Target, the TnpV protein from Eubacterium (possibly one domain of it): MNITYSQQGDYLLPDLTVPEEMPMPQGRYASLRKTYLMQHHYGLYLNLLTQGKLNAHLTEIQETASRRMAQIIRQMMEIEDVSETLKANNPMKWTGLVNNIQRGAEEQILQELIYN
Starting binder, an antibody Fv with heavy chain (HC) and light chain (LC), each numbered sequentially: VH: QVQLQQSDAELVKPGASVKISCKASGYTFANDTIHWVKQKPEQGLEWIGYIELDDGSTKYNEKFKGKATLTADKSSSTAYMQLNSLTSEDSAVYFCKMDGLGYWGQGTTLTVSS VL: DIVMTQSQKFMSTSLGNRVSVTCKASQNVKNYLAWFQQKPGQSPKTLIYSASKRASGVPDRFTGSGSGTDFTLTINNVQSEDLAEYFCQQDETTPLTFGGGTKLEIK

Folding the sequences together gives this model.
């Protein structure tokens, strides 16, 4: 294990690296979750990192968030009757509904999975 | 309206492999997730795993890793489940299911008999 | 793994009555709970998703309630076609898990 330090804001923090069983996940929600833990729950971040469980946690977050986003959007589109027919007949209403649905779904996912 | 059509029932010998298909049709969203579920007579339902039709990503129940392999053909909107090294414990009805609103396939009965 | 428990394996009732099927989760699953109906020889049919939302085409005599760990499916004015097995399922955490089922008999 190598211990080096890097600047984060006004603080010099140790760069803690330990062997991980899983690769670092790629994706927006994994990145947001990692940043949130480092900034607001540093103790939990270190516990996950030193136990070799950080990348597994971030992977689970990314997979769950992505699936939940698609799930909520699909459900809300059926409720709001968002269809190809609506897109053809009233593209402005269609765009407004889609944007609202996507925004609402992401707000829920951020609150439930990312920022807690 | 979304429909899931599964392949026909299979009668196979122990040690063989089988591949069950699940074709999605109707209105589909950009990211369709297909779950696979096992049901034995007089027993509950067991979740096997899911596959994302758009990129082939999978998640498995640990109990079924090595037993089941999930694949997909995006161009035909078809998910597949291969079951290997079949034993009588694999005799069951297998369902595919669309994530979210919960549309179910009709089921595929697998009988493993010597 | 989250264990889903349906404590009653069998229930018997008469036409027109109200029955309640319960489901308990071993940990908080928020509202990520679905109810399925399976008639003999058929595939499951989704009745309720998100704990309380009826799926398309499901009669309003089926209602879901609860959140967290305790959930209830209520069937009002039971009809003969409600002869089936009812399962709950949590969708909060993988592996997704099902309750053991409750078989409803109509006297």
């Amino acid at each position: 294990m190598n211990i080096t330090y890097s600047q984060q804001g006004d603080y010099l923090l140790p760069d803690l690296t330990v062997p991980e069983e899983m690769p670092m996940p790629q994706g927006r929600y994994a990145s947001l979750r990692k940043t949130y833990l480092m900034q607001h729950h540093y103790g939990l971040y270190l516990n996950l990192l030193t136990q070799g469980k950080l990348n597994a946690h971030l992977t689970e977050i990314q997979e769950t968030a992505s699936r939940r986003m698609a799930q909520i959007i699909r459900q809300m589109m059926e409720i709001e009757d968002v269809s190809e027919t609506l897109k053809a007949n009233n593209p402005m209403k269609w765009t407004g509904l889609v944007n609202n649905i996507q925004r609402g779904a992401e707000e829920q996912i951020l609150q439930e999975l990312i920022y807690n | 309206q979304v429909q899931l059509q599964q392949s026909d029932a299979e009668l196979v010998k122990p040690g063989a492999s089988v591949k069950i298909s699940c074709k999605a049709s109707g209105y589909t969203f950009a990211n369709d997730t297909i779950h696979w579920v096992k049901q034995k007579p007089e027993q509950g339902l067991e979740w096997i795993g899911y596959i994302e039709l758009d990129d082939g990503s999978t998640k498995y129940n640990e109990k079924f890793k090595g037993k089941a392999t999930l694949t997909a053909d995006k161009s035909s909107s078809t998910a597949y489940m291969q079951l290997n090294s079949l034993t009588s414990e694999d005799s069951a009805v297998y369902f595919c299911k669309m994530d979210g609103l919960g549309y179910w396939g009709q089921g595929t009965t697998l009988t493993v008999s010597s | 793994d989250i264990v889903m428990t349906q404590s009653q394996k069998f229930m018997s009732t008469s036409l027109g009555n109200r029955v309640s099927v319960t489901c308990k989760a071993s940990q908080n699953v928020k509202n990520y709970l679905a109810w399925f109906q399976q008639k003999p020889g058929q595939s499951p049919k989704t009745l309720i998703y998100s704990a309380s939302k009826r799926a398309s085409g499901v009669p309003d005599r089926f209602t879901g309630s609860g959140s967290g760990t305790d959930f209830t499916l209520t069937i009002n004015n039971v009809q003969s076609e409600d002869l089936a097995e009812y399962f709950c399922q949590q969708d909060e955490t993988t592996p997704l898990t099902f309750g053991g089922g409750t078989k409803l008999e109509i006297k």

Every structure and outcome here is a model's prediction, not a measurement, so real binding may turn out differently.

## Trial 1: LC S56K + D91A + L96N

In the starting design, the current lead, LC D91 forms salt bridges with target R67 and R68, bonds to R68 through its backbone and hydrogen-bonds to Q71. LC S56 and L96 only graze E78 and R67.

LC S56K + D91A + L96N — call: predicted far worse. The lead stays. The model can't settle on a pose for this mutant, so there are no new contacts to read. A plausible cause is the lost acid at 91, since alanine can't pair with two arginines.

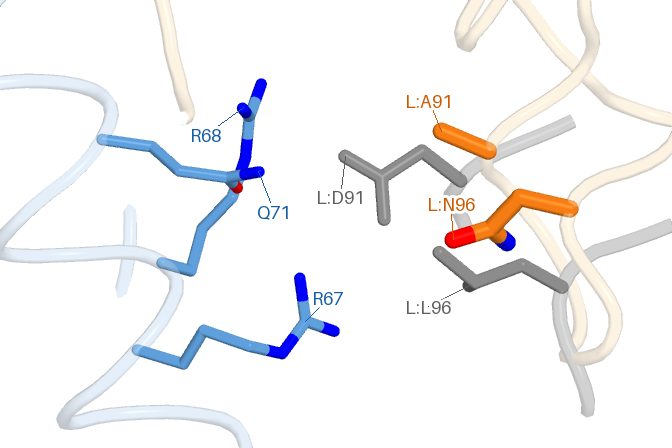
LC D91A and L96N near target R67, R68 and Q71, with the old side chains in gray, the new ones in orange and the target residues in blue. These views use one predicted model apiece and draw its polar contacts as dashes; a bond that most other predictions lack is treated as absent in the text.

## Trial 2: HC Y50W + LC S50H

HC Y50 packs against target R67, while LC S50 has only a marginal contact with Q75.

Assessed HC Y50W + LC S50H; the binder is predicted to fall far short of the current lead, which carries on unchanged. Again no trustworthy pose emerges. Both new side chains are bulkier, so crowding is possible, but the contacts can't confirm it or separate the two swaps.

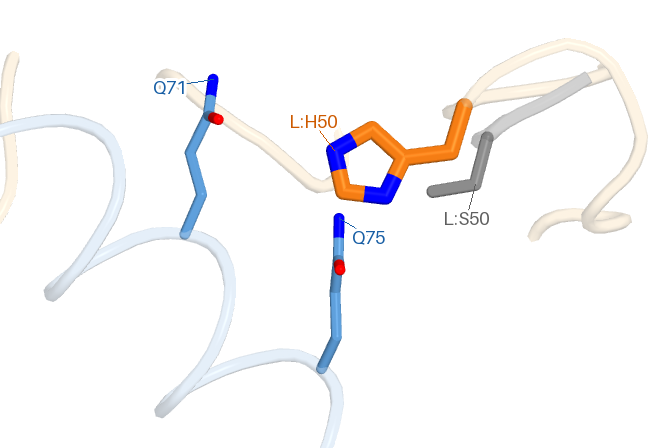
LC S50H with target Q71 and Q75.

## Trial 3: HC D32G + Y50D

HC D32 sits at the edge of target R74, and HC Y50 packs on R67.

I'd call HC D32G + Y50D a heavy loser for binding the target, as predicted; the lead is kept. This time the pose is readable. G32 still just reaches R74, but D50 holds nothing steadily. Nearby, HC K59 loses its salt bridge with E63 and ends up close to R67, a like charge. HC Y103 now packs on E78 and LC E92 pairs with R68, which evidently doesn't compensate. The likely reason is size: aspartate is too small to replace tyrosine's packing.

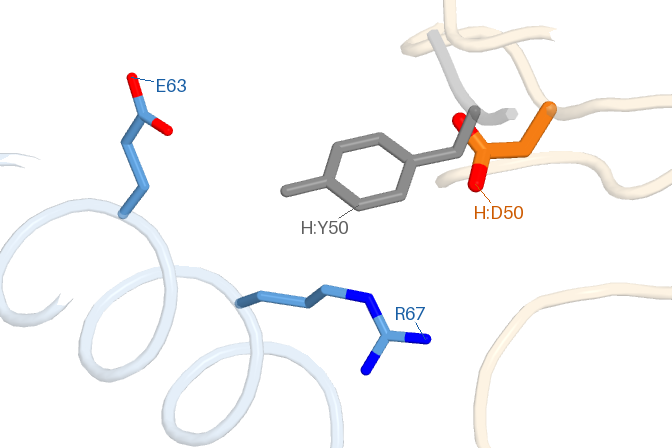
HC Y50D with target E63 and R67.

## Trial 4: HC Y50N + LC D91N + T94M

Two residues already discussed change together: HC Y50, packed on target R67, and LC D91, bound to R67, R68 and Q71. LC T94 has no steady contact.

Introduce HC Y50N + LC D91N + T94M and what you get is a large predicted decline in binding. The lead doesn't change. The mutant has no reliable pose. Asparagine is close to aspartate in size but carries no charge, so the loss fits a need for a negative charge beside the arginines, though Y50N may be just as much to blame.

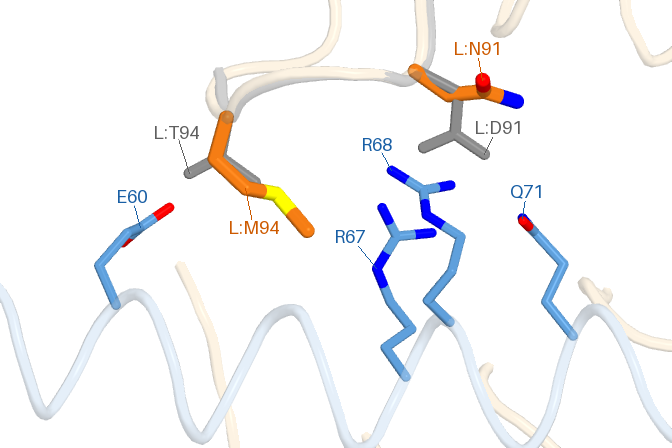
LC D91N and T94M, laid onto the earlier design's pose, with target E60, R67, R68 and Q71.

## Trial 5: HC Y50F + D99R

HC Y50 packs on target R67. HC D99 hydrogen-bonds to Q71 and, through its backbone, to R74.

Within the binder, the HC Y50F + D99R change strongly decreases its predicted affinity for the target, and the lead stands. No dependable pose is available. Y50F is a mild swap that removes only a hydroxyl, whereas D99R puts a positive charge near R67 and R74. Charge repulsion is therefore the simpler guess, but the pair was never split.

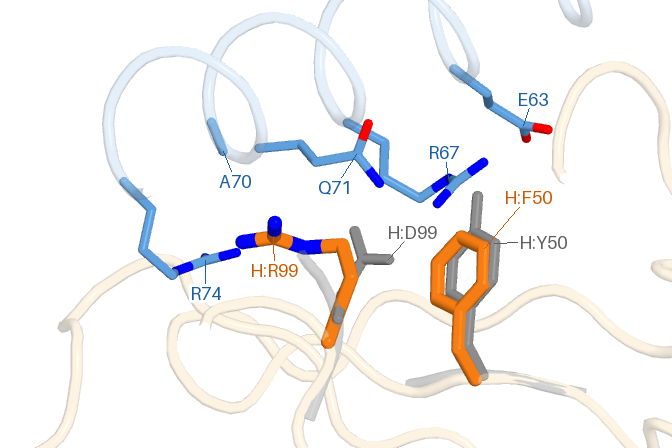
HC Y50F and D99R, laid onto the earlier design's pose, with target E63, R67, A70, Q71 and R74.

## Trial 6: HC D55E + D99E + LC P95L

HC D99 bonds to target Q71 and R74 as before. HC D55 and LC P95 have no steady contact.

HC D55E + D99E + LC P95L — call: predicted worse, though not drastically. None of it is carried forward. E99 gains a salt bridge with R67 and packs on Q71, but the hydrogen bonds to Q71 and R74 are gone. E55 and L95 still touch nothing firmly, while LC T93 and T94 pick up R67 and E63. Perhaps the longer acid trades one set of polar contacts for another at a net cost.

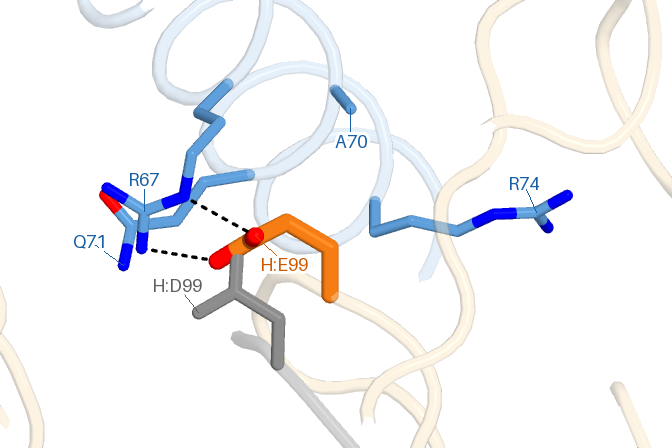
HC D99E with target R67, A70, Q71 and R74.

## Trial 7: HC D32V + LC Y32P + D91M

LC Y32 packs on target R68 and E112 and hydrogen-bonds to E112. LC D91 holds R67, R68 and Q71, and HC D32 lies near R74.

Assessed HC D32V + LC Y32P + D91M; the binder is predicted to underperform the current lead by a wide margin, so the lead remains. The pose can't be trusted. All three swaps remove polar or charged groups facing a charged surface, which is reason enough to expect trouble, without showing which one matters most.

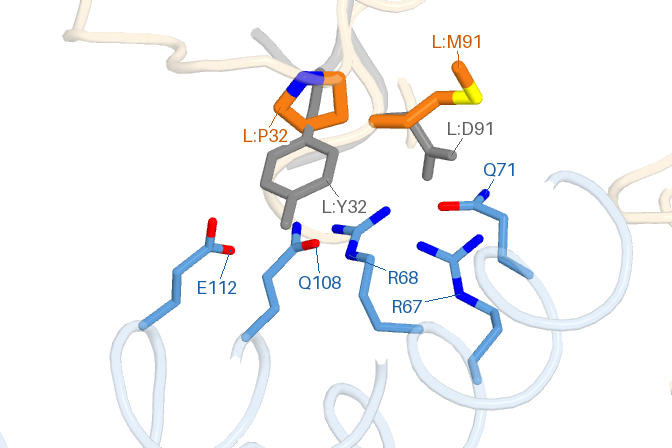
LC Y32P and D91M, laid onto the earlier design's pose, with target R67, R68, Q71, Q108 and E112.

## Trial 8: HC Y27M + LC E92K

HC Y27 has no steady contact. LC E92 hydrogen-bonds to target R68 through its backbone.

I'd call HC Y27M + LC E92K a predicted winner for binding the target, and both swaps enter the current lead. M27 now packs on S83, and the backbone of K92 bonds to T64 and R67. LC K30 and Y32 reach L113, and LC S50 bonds to R68. There is a price: LC D91 loses its salt bridge and backbone bond to R68. The extra contacts may outweigh that, but a lysine beside arginines isn't an obvious gain.

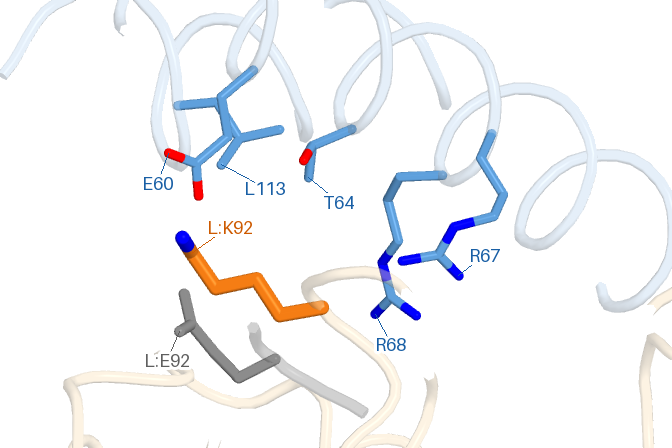
LC E92K with target E60, T64, R67, R68 and L113.

## Trial 9: HC T28E + L101Y

HC L101 packs on target Q75 and E78, and HC T28 touches nothing firmly.

Introduce HC T28E + L101Y and what you get is a large predicted decline in binding; the lead keeps M27 and K92 without these additions. Y101 packs only on Q75, and E28 just brushes S83. HC M27 also lets go of S83, and the HC G100 backbone loses its bond to Q75. The larger, more polar tyrosine seems a poorer fit than leucine, but T28E may share the blame.

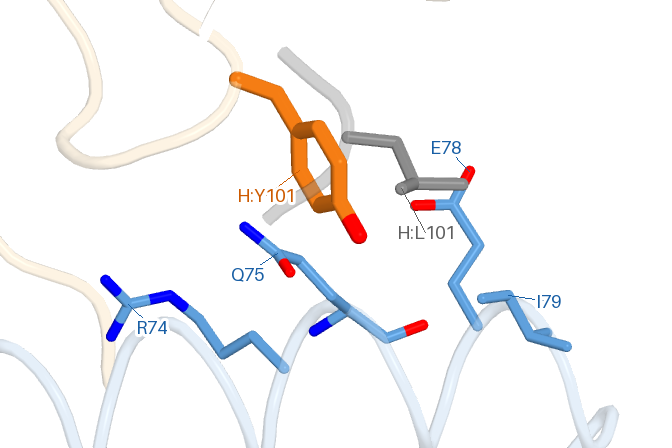
HC L101Y with target R74, Q75, E78 and I79.

## Trial 10: HC M27H + T33H

In the current lead, HC M27 packs on target S83, and HC T33 makes no steady contact.

Within the binder, the HC M27H + T33H change increases its predicted affinity for the target, so both histidines are carried forward. The whole pose shifts. H27 bonds to R74 and E84 through its backbone and to K87 through its side chain, and packs on K87 and W94. H33 packs on S66, R67 and A70. HC F29 now reaches W94 and V98, while HC L101 and G100 give up Q75. The likely gain is aromatic: a ring at 27 suits a tryptophan neighbor.

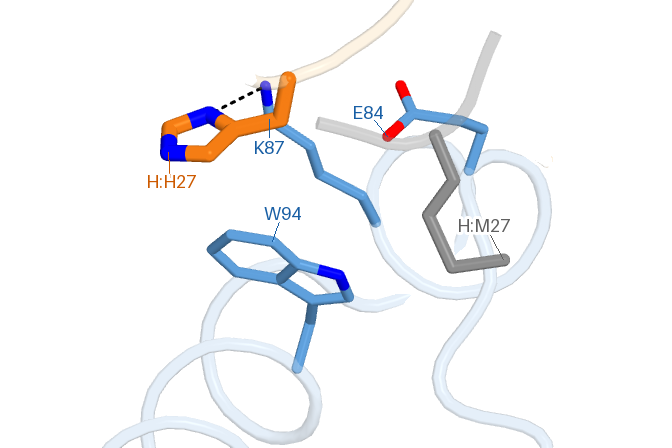
HC M27H, with the old binder laid onto the new pose, and target E84, K87 and W94.

## Trial 11: HC F29W + LC D91G

HC F29 is buried among target I73, R74, M77, W94 and V98. LC D91 pairs with R67 and R68 and bonds to Q71.

HC F29W + LC D91G — call: predicted far worse, and the lead is unchanged. No pose can be relied on. Glycine removes the acid altogether, while tryptophan may be too large for the space phenylalanine fills. Either could be responsible.

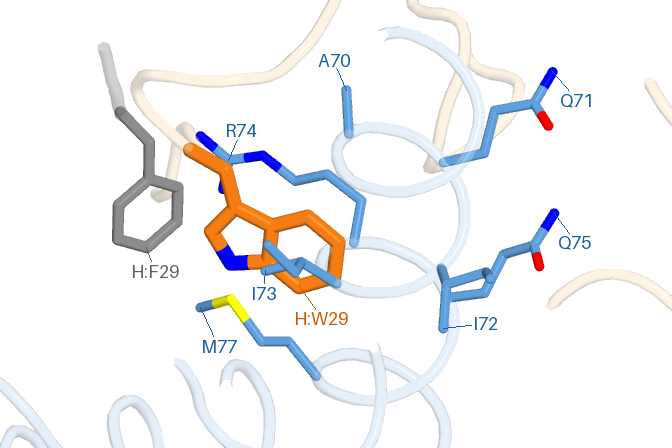
HC F29W, laid onto the earlier design's pose, with target A70, Q71, I72, I73, R74, Q75 and M77.

## Trial 12: LC S56D + L96T

LC S56 now packs on target E78, and LC L96 grazes R67.

Assessed LC S56D + L96T; the binder is predicted to land far below the current lead, which stays in place. Neither new residue keeps a steady contact. HC G100 and L101 recover Q75, but HC H27 loses E84, K87 and W94. Aspartate beside E78 puts two negative charges together, a likely source of strain.

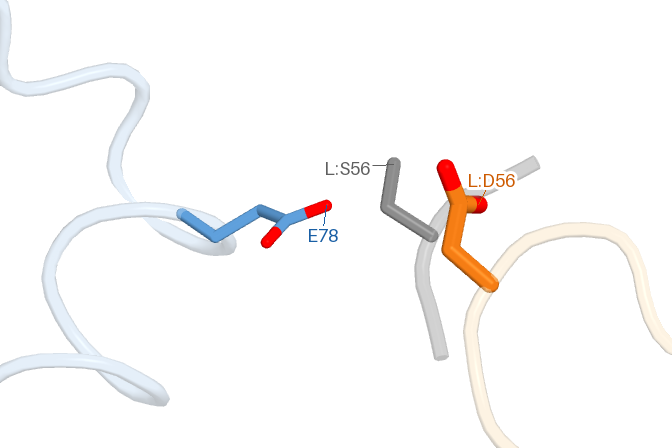
LC S56D with target E78.

## Trial 13: HC G100K + LC Y49Q + D91E

HC G100 lies lightly against target Q71, R74 and Q75. LC Y49 packs on Q75, and LC D91 binds R67, R68 and Q71.

I'd call HC G100K + LC Y49Q + D91E a severe predicted loser for binding the target; the lead holds. The pose is unreliable. D91E keeps the negative charge, so lost charge at 91 can't explain this result. Lysine in place of glycine, adding bulk and a positive charge near R74, is one candidate.

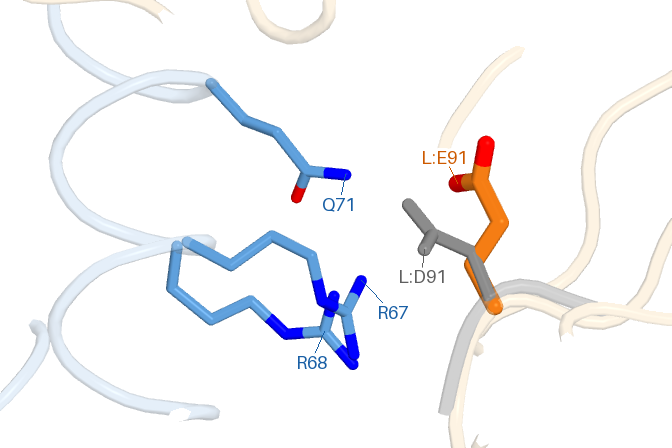
LC D91E, laid onto the earlier design's pose, with target R67, R68 and Q71.

## Trial 14: HC H33Y + D99E + LC Y32L

HC H33 packs on target S66, R67 and A70, HC D99 packs on and bonds to Q71, and LC Y32 packs on R68.

Introduce HC H33Y + D99E + LC Y32L and what you get is a plain predicted decline in binding, so the lead retains its own residues. Locally, little is lost: Y33 and L32 keep their predecessors' neighbors, and E99 adds a salt bridge with R67. Farther off, HC H27 loses E84, K87 and W94, which may be where the cost lies.

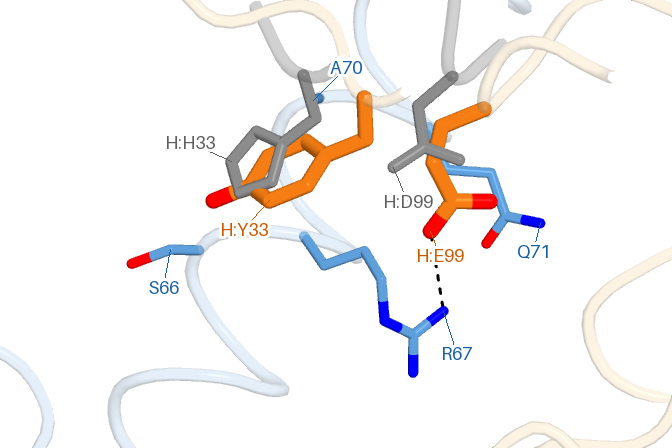
HC H33Y and D99E with target S66, R67, A70 and Q71.

## Trial 15: HC H27W + D99T

HC H27 contacts target R74, E84, K87 and W94. HC D99 packs on and bonds to Q71.

Within the binder, the HC H27W + D99T change greatly decreases its predicted affinity for the target, and the lead survives. W27 spreads over M77, V82, S83, E84 and W94, yet HC F29 loses W94 and V98, and HC N31 loses A70. T99 packs on A70 and Q71 without a hydrogen bond. Tryptophan's bulk may crowd out its neighbors.

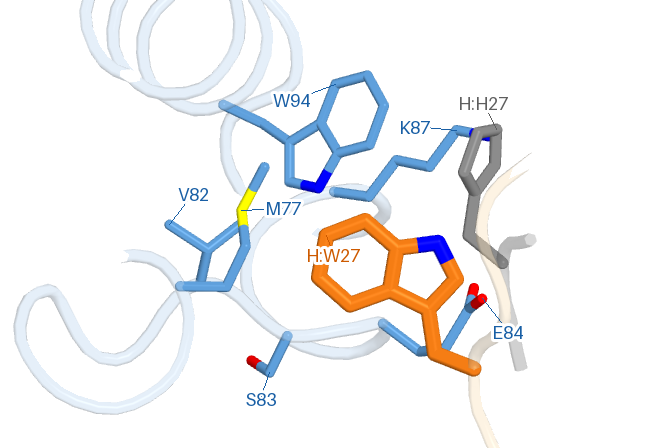
HC H27W with target M77, V82, S83, E84, K87 and W94.

## Trial 16: HC H27Y + D99E + LC K92E

The same HC H27 and D99 contacts are at stake, along with LC K92, which sits loosely near target T64, R67 and R68.

HC H27Y + D99E + LC K92E — call: predicted better, and all three swaps join the lead. Y27 keeps the backbone bonds to R74 and E84 and the packing on K87 and W94. E99 packs on R67, A70 and Q71 and still bonds to Q71. The E92 backbone bonds to R68, though LC D91 loses its salt bridge with R67. E99's longer reach may help here, but it also appears in two losing mutants, so context matters.

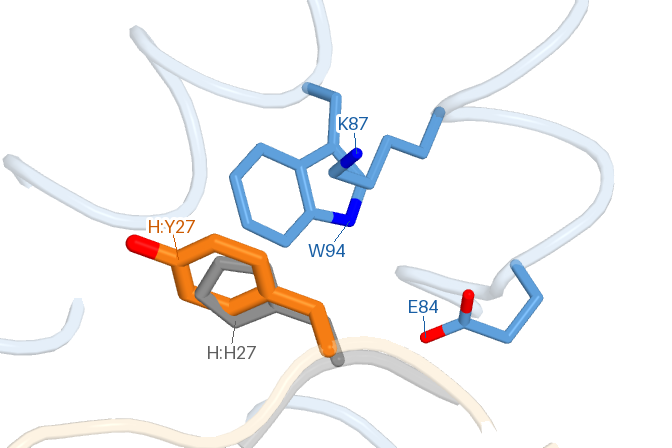
HC H27Y with target E84, K87 and W94.

## Trial 17: HC L101W + LC Y32Q

HC L101 packs on target R74. LC Y32 packs on R68 and hydrogen-bonds to E112.

Assessed HC L101W + LC Y32Q; the binder is predicted to trail the current lead badly, and neither swap is kept. W101 gains Q75 and E78, and Q32 exchanges its E112 bond for one to Q71. Meanwhile HC Y27 loses its backbone bonds to R74 and E84 and its packing on K87. More contact at 101 evidently doesn't pay for that disruption, perhaps caused by tryptophan's size.

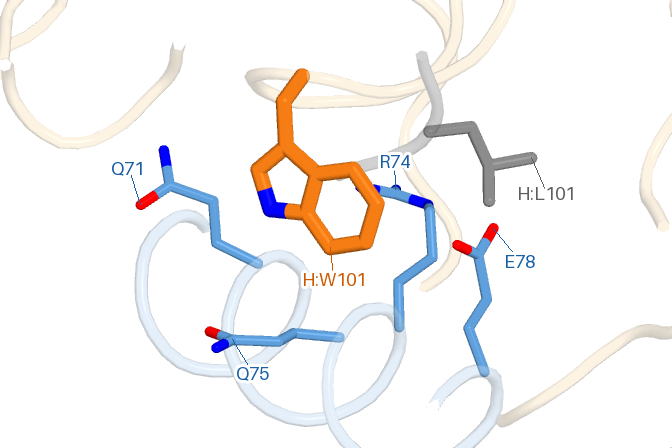
HC L101W, with the old binder laid onto the new pose, and target Q71, R74, Q75 and E78.

## The overall best

The best design is the trial 16 mutant, predicted to be far better than the start: VH: QVQLQQSDAELVKPGASVKISCKASGYTFANDHIHWVKQKPEQGLEWIGYIELDDGSTKYNEKFKGKATLTADKSSSTAYMQLNSLTSEDSAVYFCKMEGLGYWGQGTTLTVSS VL: DIVMTQSQKFMSTSLGNRVSVTCKASQNVKNYLAWFQQKPGQSPKTLIYSASKRASGVPDRFTGSGSGTDFTLTINNVQSEDLAEYFCQQDETTPLTFGGGTKLEIK

HC 27 and LC 92 have returned to their original residues, so only HC T33H and D99E separate it from the start.

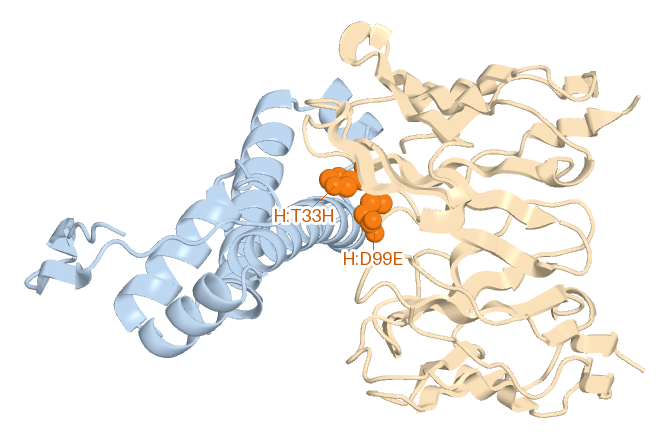
The whole final complex, with the target in pale blue, the binder in pale orange and the side chains that differ from the start as orange spheres.

## What this target wants from a binder

The target offers a helical surface rich in arginine, with acids and a greasy patch nearby. The predictions favor an acid at LC 91, facing R67 and R68. Five replacements there all lose heavily, even glutamate, though always alongside other swaps. HC 99 also favors an acid: arginine and threonine fare badly, while glutamate succeeds only in some company.

Aromatic residues carry much of the rest. Tyrosine at HC 50 packs on R67, and none of its four replacements helps. Phenylalanine at HC 29 fills the greasy patch, tyrosine or histidine at HC 27 suits W94, and histidine at HC 33 covers S66, R67 and A70. Tyrosine at LC 32 serves R68 and E112, and leucine at HC 101 outlasts both larger rings. HC K59 pairs with E63 but was never varied. LC 92 gives no clear preference, since swaps in both directions appear in winners.

What to avoid, as far as these bundled swaps can show, is losing the acid at LC 91, placing positive charge at HC 99, adding a charge at LC 56 beside E78, and forcing tryptophan into positions that smaller side chains already fill.